# Reading an Interface: A Minibinder Against a DUF1330 Domain-Containing Protein

The target, a DUF1330 domain-containing protein (possibly one domain of it): MQVLNEVFPSDPEQVKGLMSPGPTGPIFMVNLLKFKDRAEYEDGRQTDLTGREAYMIYGEAVSRLLASFGGRVIFVADVSFLSLGQVEELWDEVAIGMYPDRASMVRMSMSPQWREIAVHRSAGLKGQLNIETVLPASAWSAEWATALGLKRA

The starting binder, a minibinder of 72 residues: SYADLFLEAYREVTGSDQITEQQAAFLIEVAEGAADELPGIVEFVRQLVEQYFDTDPDLLDEALDEFARAAS

Backbone model:
């Protein structure tokens, strides 16, 4: 099985498929992030930033922007060790953002505010997977959802 | 519904069926969350179609003009 990390989508069917009705209720976007060694801005600006440092500018700003669309970052952690499995290039960080629904995520990504900060994402990110997940329909999810401040239906 | 009017205009003007009924409904749902009035909704749908679908820009303009006319 091959894993292909991307900065921008390349599959038209994947892109068009996102423009469909999503899950009922909140979505949790799992980001598996790989950073460039050095930041590379599209406008050619000179910088001493690492890729991680440039991405962190975006990450801090997008965390604040998420609130305006009803979302929030619920998890951020650095990858320390791959204990099982193989990938061609191991990710550097995992981040999980919650949105109240897919439509809210799309509105955020289309916003002028997101476009303003997205230059830092492109400068720092070598590639990622971006995976939409939902709360499981089991009793197990109720306890951790409460711990995260998510209301039970 | 805006979704039905948009989809009818899109298919008639572009001749394309790449946007399904469910997708048209979703595009309108997103746009209605971003704008309160028809001109803003139409403009947000334009941006969504430009970003997420492959549509000739001139045909998209024409389709959205027809949608706006039918919806007003």
């Amino acid at each position: 099985m091959q894993v292909l990390n991307e900065v921008f989508p390349s599959d038209p069917e994947q892109v068009k498929g996102l423009m469909s009705p999503g899950p009922t209720g909140p979505i949790f976007m799992v980001n598996l992030l790989k950073f460039k060694d050095r930041a590379e801005y599209e406008d050619g600006r000179q910088t001493d930033l690492t890729g991680r440092e440039a991405y962190m500018i975006y990450g801090e700003a997008v965390s604040r922007l998420l609130a305006s669309f009803g979302g929030r970052v619920i998890f951020v952690a650095d990858v320390s060790f791959l204990s099982l499995g193989q990938v061609e290039e191991l990710w550097d960080e995992v981040a999980i953002g919650m949105y109240p629904d897919r439509a809210s995520m799309v509105r955020m990504s289309m916003s002028p505010q997101w476009r303003e900060i997205a230059v830092h994402r492109s400068a720092g990110l070598k590639g990622q997977l971006n995976i939409e997940t939902v709360l499981p329909a089991s009793a197990w999810s109720a306890e951790w959802a409460t711990a995260l401040g998510l209301k039970r239906a | 519904s805006y979704a039905d009017l948009f989809l009818e205009a899109y298919r008639e003007v572009t001749g394309s069926d790449q946007i399904t009924e469910q997708q048209a409904a979703f595009l309108i749902e997103v746009a209605e969350g971003a704008a309160d009035e028809l001109p803003g909704i139409v403009e947000f749908v334009r941006q969504l179609v430009e970003q997420y679908f492959d549509t000739d820009p001139d045909l998209l303009d024409e389709a959205l003009d027809e949608f706006a006319r039918a919806a007003s």

## The target site

The site joins two helical stretches of the target, V15 to L18 and R102 to R115, with loop residues M19, S20, P21 and D101. It offers greasy side chains (V15, M19, V106, M110) beside polar and charged ones (K16, S20, D101, R107).

The binder meets it mainly with two helices. On helix 2, Q22, Q23, F26, L27, E29, V30 and A34 face the M19 to P21 loop and the stretch from R102 to R107. On helix 3, F44, L48, Q51 and Y52 gather around the target's M110, and F53 follows in a loop.

Structures and binding verdicts alike are computed, not measured, so whether any of these designs really binds is unknown. Each trial alters the current parent, and a changed design becomes the new parent only if it is predicted to bind better.

## Helix 2 and the loop before it

What happens when Q goes to D at position 18 and Q to Y at position 22? In the parent, the binder's Q18 lies in a loop and only grazes the target's K16, while Q22, on helix 2, rests against P21.

Together the changes are predicted to weaken binding greatly, and the parent stays. The model no longer places the binder with confidence, so there are no new contacts to read. Y is much bulkier than Q, which may crowd the edge near P21, but the pair can't be separated.

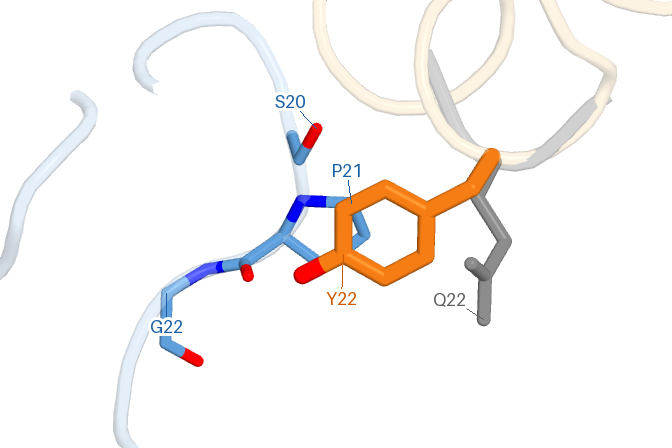
Q22Y, with the new side chain in orange laid onto the earlier pose, the old one in gray, and the target's S20, P21 and G22 in blue. Here and below, any dashes link polar atoms that lie close in one sampled model; some don't hold up in repeat predictions, and the text doesn't count them.

Can E go to Q at position 29 while V goes to S at position 30? The binder's E29 touches A103 and sits near D101, which carries the same negative charge. V30 lies against A103 and V106. The backbone of each hydrogen-bonds to R107.

This trial is predicted to weaken binding by a wide margin. Q29 keeps only slight contact with D101, A103 and R107, and S30 keeps its backbone bond but loses its contacts with A103 and V106. S is small and polar, so it probably covers those two residues poorly. The share owed to Q29 is unknown.

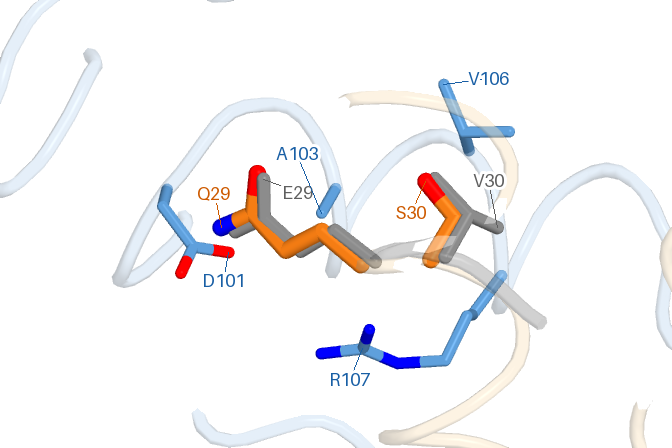
V30S and E29Q, shown with the target's D101, A103, V106 and R107.

Would a greasy side chain do better against P21, with Q to I at position 22 as the only change? Q22 touches P21 and nothing else.

Binding is predicted to weaken greatly, and the parent is kept. Yet I22 still touches P21, so the contacts don't explain the loss. The plain difference is polarity: a side chain that can hydrogen-bond gives way to one that can't.

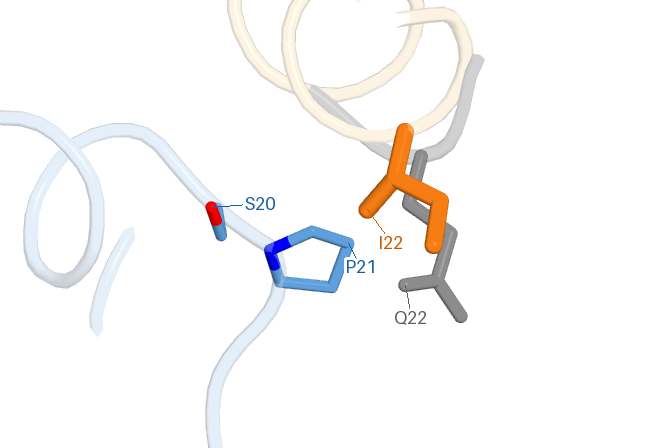
Q22I, shown beside the target's S20 and P21.

## F26, V30 and Y52

What if F goes to A at position 26 and Y to M at position 52? F26 has the broadest reach in the binder, touching the target's M19, S20, P21, R102, A103 and V106. Y52, on helix 3, touches V15, M19 and M110.

The double change is predicted to weaken binding severely, and no dependable placement remains. A is far smaller than F and can't fill the same space, a likely part of the loss. What M52 does alone isn't shown.

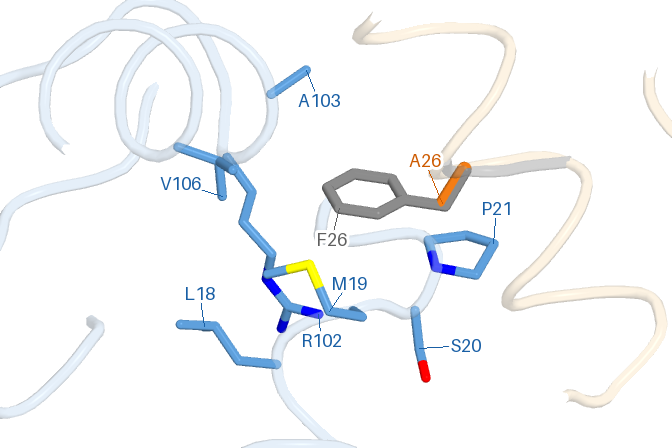
F26A laid onto the earlier design's pose, among target residues including M19, P21, A103 and V106.

Suppose F26 keeps its ring but gains a hydroxyl, F to Y, while V goes to K at position 30. The first position covers the loop and the R102 to V106 stretch; the second lies against A103 and V106. Does the interface hold?

It is predicted not to: binding weakens greatly, and the modelled pose becomes unreliable. K30 would bring a positive charge to a greasy contact, and close to R107, which is also positive. That is a plausible cause, though Y26 may share in it.

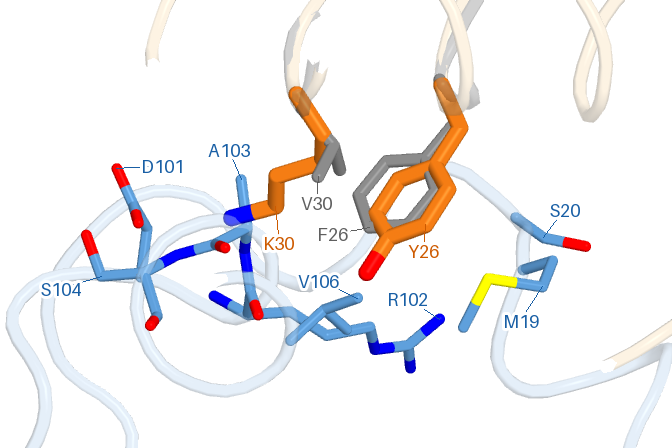
F26Y and V30K laid onto the earlier pose, with target residues including M19, R102, A103 and V106.

How does a charge fare at position 52, Y to E? The parent's Y52 touches V15, M19 and M110, all nonpolar.

This single change is predicted to weaken binding greatly, with no trustworthy pose left. E is negatively charged and lacks the aromatic ring, so it likely suits these greasy neighbors badly.

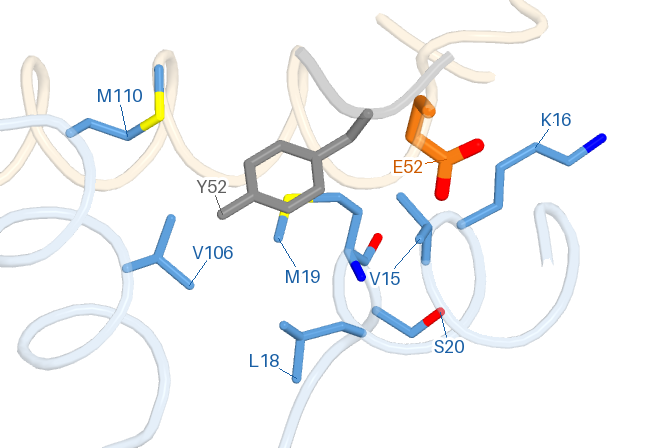
Y52E laid onto the earlier design's pose, near the target's V15, M19 and M110.

## From M110 to the P21 loop

Next, A goes to E at position 25 and F to M at position 44. A25 has no lasting contact with the target, while F44, on helix 3, lies against M110. Does the pair help or hurt?

It is predicted to strengthen binding, and both changes are carried forward into a new parent. E25 still makes no steady contact, and M44 touches M110 just as F44 did. The contacts therefore don't explain the gain, and credit can't be divided. What can be said is that M, flexible and greasy, remains compatible with M110.

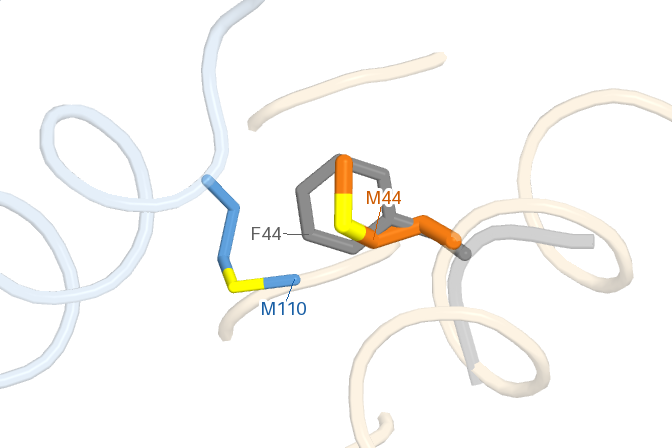
F44M, shown against the target's M110.

Y at position 26 now returns with a different partner, Y to H at position 52. F26 still spans M19 to P21 and R102, A103 and V106, and Y52 still sits by V15, M19 and M110. Can this pair keep the interface?

The pair is predicted to weaken binding greatly, although this time the contacts can be read. Y26 gains a hydrogen bond to the backbone of A103 but loses V106. H52 loses M110. Elsewhere, Q23 gains a bond to S20, E29 loses its touch on A103, and V30 loses V106 and its side-chain contact with R107. The new polar bonds apparently don't repay the lost greasy contact.

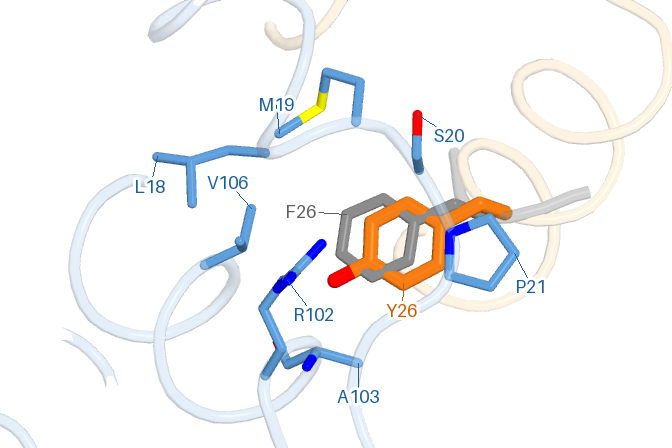
F26Y, shown with target residues including M19, P21, R102, A103 and V106.

What does a negative charge do at position 22, Q to D? Q22 still touches only P21.

Predicted binding stays about the same, so the change is not adopted. D22 keeps the P21 contact. With I at this position, the same contact came with a large predicted loss, so touching P21 isn't enough; a polar side chain seems to be better tolerated here.

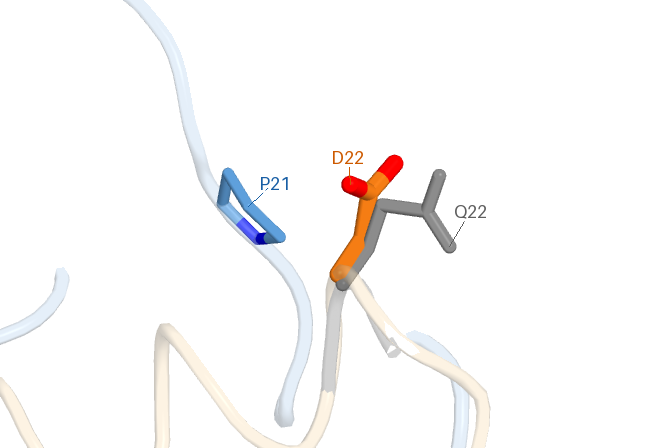
Q22D, shown beside the target's P21.

## Helix 2 along the R107 side

Is a longer, polar side chain acceptable at position 30, V to Q alone? V30 touches A103, V106 and R107, and its backbone hydrogen-bonds to R107.

Binding is predicted to weaken greatly, and the model loses confidence in the pose. Here no partner shares the blame. Q is larger and polar, probably a poor match for the greasy surface of A103 and V106.

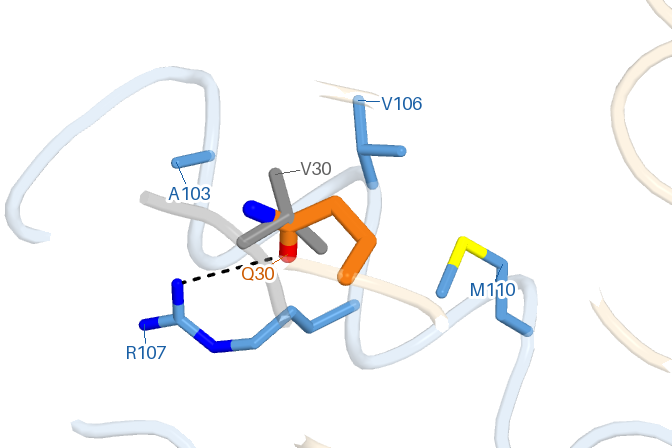
V30Q, shown near the target's A103, V106, R107 and M110.

If position 26 simply needs something greasy, F to L should serve. Does it, given that F26 touches six target residues from M19 to V106?

No: this lone change is predicted to weaken binding by a large margin, and no firm pose survives. L is nonpolar but smaller than F and has no aromatic ring, so greasiness alone appears not to be enough.

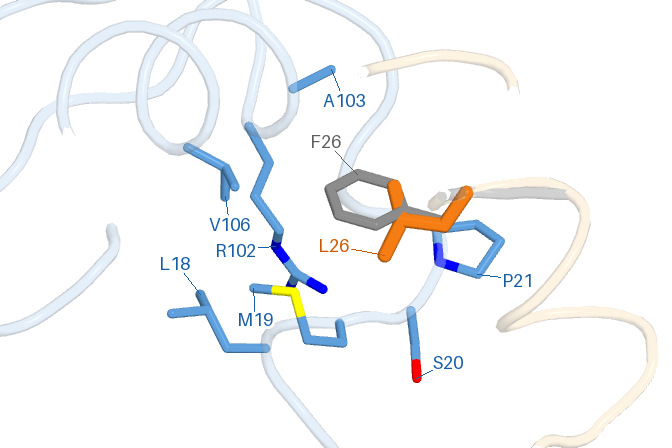
F26L laid onto the earlier pose, near target residues including M19, P21, A103 and V106.

What if E goes to D at position 29, keeping the charge on a shorter side chain, while L goes to R at position 48? E29 touches A103 near D101, and its backbone bonds to R107. L48, on helix 3, lies against M110.

The two together are predicted to weaken binding greatly, again without a reliable pose. R48 would set a positive charge against nonpolar M110, a likely problem, but the part played by D29 stays open.

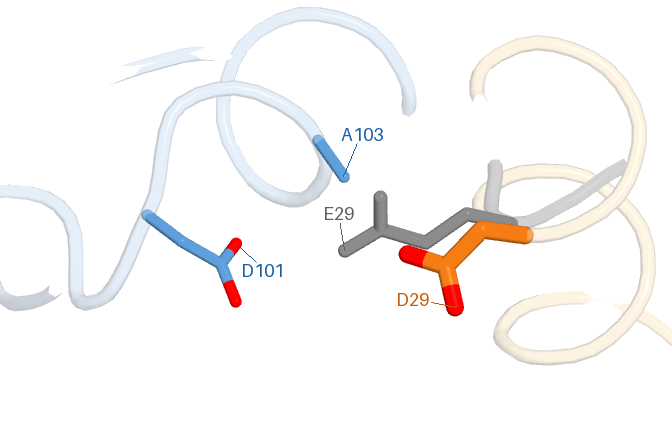
E29D laid onto the earlier design's pose, near the target's D101 and A103.

## Position 23 and the K16 to S20 stretch

How much can the loss of one carbon matter? Q goes to N at position 23. The parent's Q23 side chain hydrogen-bonds to the backbone of K16 and lies against S20.

This change is predicted to strengthen binding, and N23 joins the parent. Its side chain bonds to the backbone of both K16 and M19, and also to S20. The shorter amide probably suits this polar patch better, and as the only change, it earns the credit.

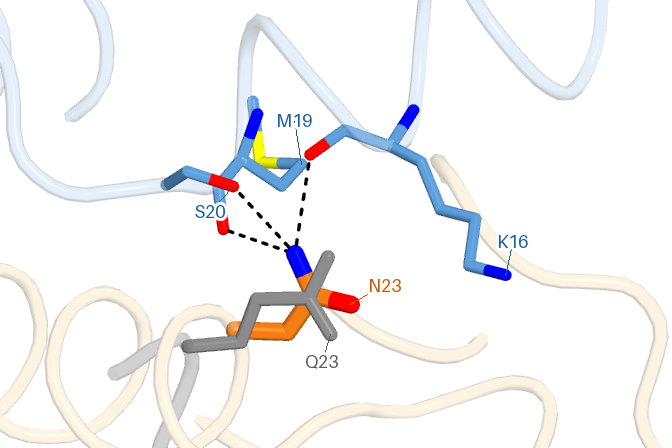
Q23N, shown with the target's K16, M19 and S20.

Does position 23 need those bonds? N goes to A there, while Q goes to N at position 18, where the side chain only brushes K16.

The pair is predicted to weaken binding greatly, and confidence in the placement is lost. The side chain of A can't form any of the hydrogen bonds N23 makes, the likelier cause, though N18 changes too.

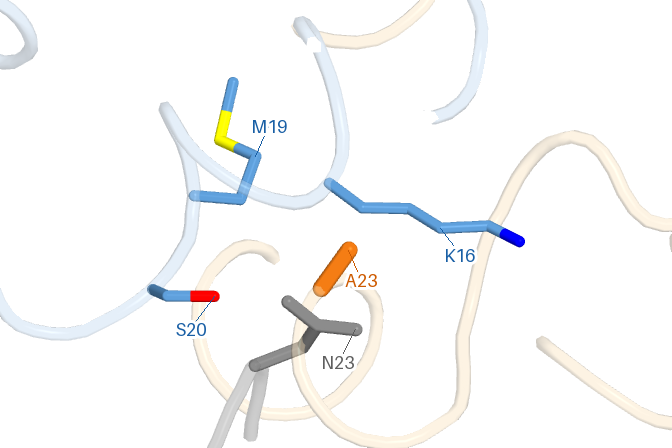
N23A, shown with the target's K16, M19 and S20.

Could another polar side chain serve, N to H at position 23, alongside a longer greasy one, V to M at position 30? N23 holds K16, M19 and S20 by hydrogen bonds; V30 covers A103, V106 and R107.

Binding is again predicted to weaken greatly, with no settled pose. Both newcomers are larger than what they replace, so crowding is possible, but the trial can't say at which position.

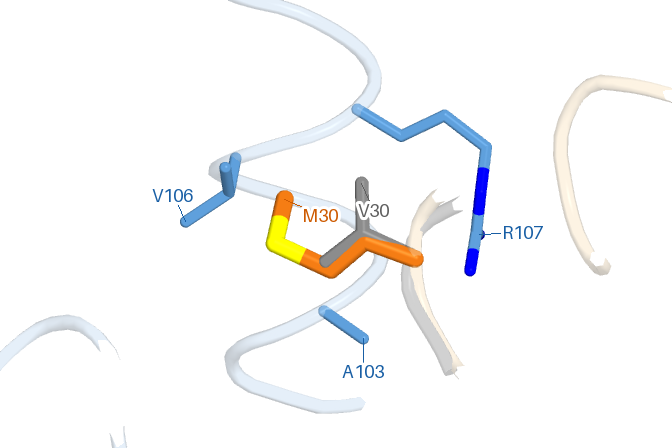
V30M laid onto the earlier pose, near the target's A103, V106 and R107.

## The F26 pocket and its neighbors

If L is too small at position 26, is the larger aromatic W better? F26 still reaches from M19, S20 and P21 to R102, A103 and V106.

The change from F to W is predicted to weaken binding greatly, and the model finds no pose it trusts. W is aromatic but bulkier, so the space around F26 probably has little room to spare.

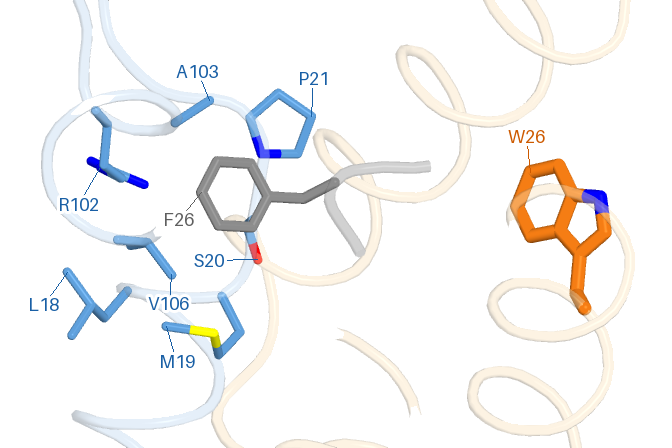
F26W laid onto the earlier pose, near target residues including M19, P21, R102 and A103.

E29 sits close to D101, and like charges repel. Does removing the charge, E to Y at position 29, help? The parent residue also touches A103, and its backbone bonds to R107.

It is predicted to weaken binding greatly, leaving no dependable contacts. Relief from the repulsion evidently doesn't decide the matter; the much bulkier Y may not fit beside A103.

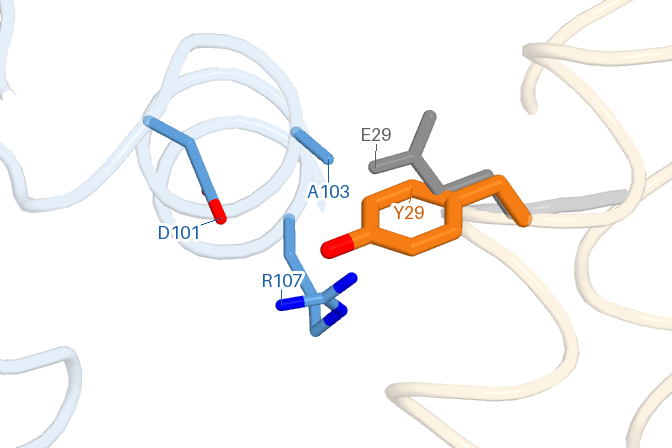
E29Y laid onto the earlier design's pose, near the target's D101, A103 and R107.

What of E to F at position 25, which only grazes P21, together with V to T at position 30, which touches A103, V106 and R107? T is close to V in size.

The pair is predicted to weaken binding greatly, and its pose is uncertain. T carries a hydroxyl where V is wholly greasy, which may matter against A103 and V106, but F25 could be responsible instead.

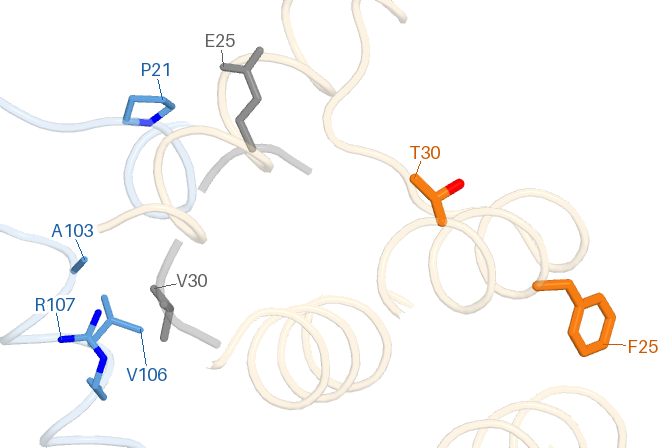
V30T and E25F laid onto the earlier pose, near the target's P21, A103, V106 and R107.

L comes back at position 26, now with Q to K at position 51. F26 fills its usual place between the loop and V106, and Q51, on helix 3, touches M110. What follows?

Binding is predicted to weaken greatly, and once more no pose can be relied on. The change from F to L has the same result alone, so it may account for much of this. Whether a positive charge near M110 adds to the harm can't be told.

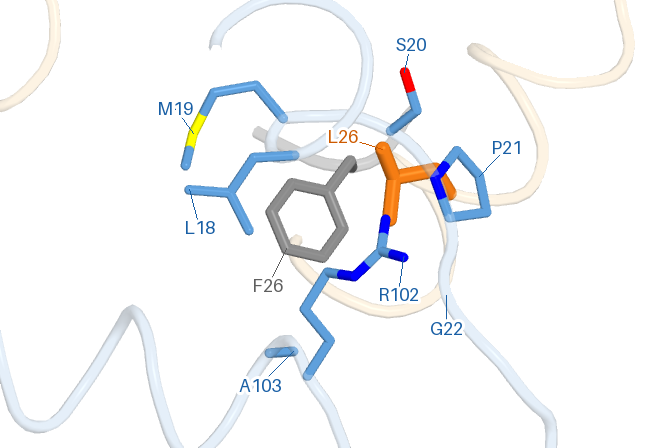
F26L laid onto the earlier design's pose, near target residues including M19, P21, R102 and A103.

## The whole interface

The best design is the parent set by Q to N at position 23, which also carries E25 and M44. It is predicted to bind far more strongly than the start, with a confident modelled interface.

The final binder: SYADLFLEAYREVTGSDQITEQNAEFLIEVAEGAADELPGIVEMVRQLVEQYFDTDPDLLDEALDEFARAAS

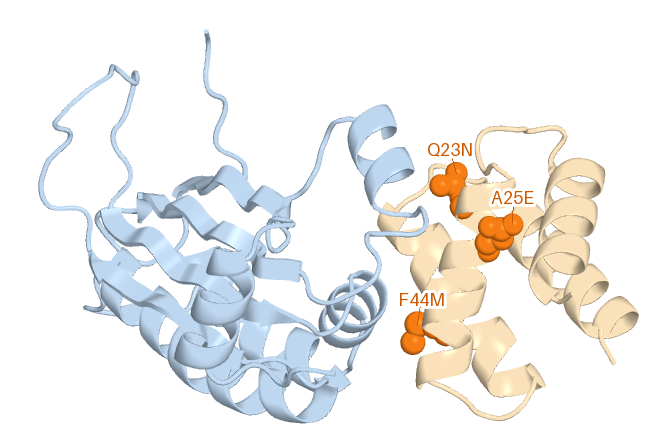
The whole final complex, with the target in pale blue, the binder in pale orange, and side chains that differ from the start as orange spheres.

## What this target wants from a binder

The predictions favor F at position 26, between the M19 to P21 loop and the target's R102, A103 and V106. L and W each fail alone; A and Y fail only in company, so their own effects are less certain.

Position 30 favors V, compact and greasy, against A103 and V106. Q fails alone, while S, K, M and T fail in pairs. Position 23 favors N, whose side chain bonds to K16, M19 and S20; A and H do poorly there, though each comes with a partner.

Around V15, M19 and M110, the predictions favor keeping Y at position 52 and avoiding a negative charge there. M at position 44 is compatible with M110, but its gain is shared with E25. Charges at positions 48 and 51 are suspect, not proven harmful.

Position 22, beside P21, accepts Q or D but not I. At position 29, E is the safest choice despite its nearness to D101: Y fails alone, and Q and D fail in pairs. The broader lesson is that keeping a contact doesn't guarantee keeping predicted binding; size and polarity must suit the spot as well.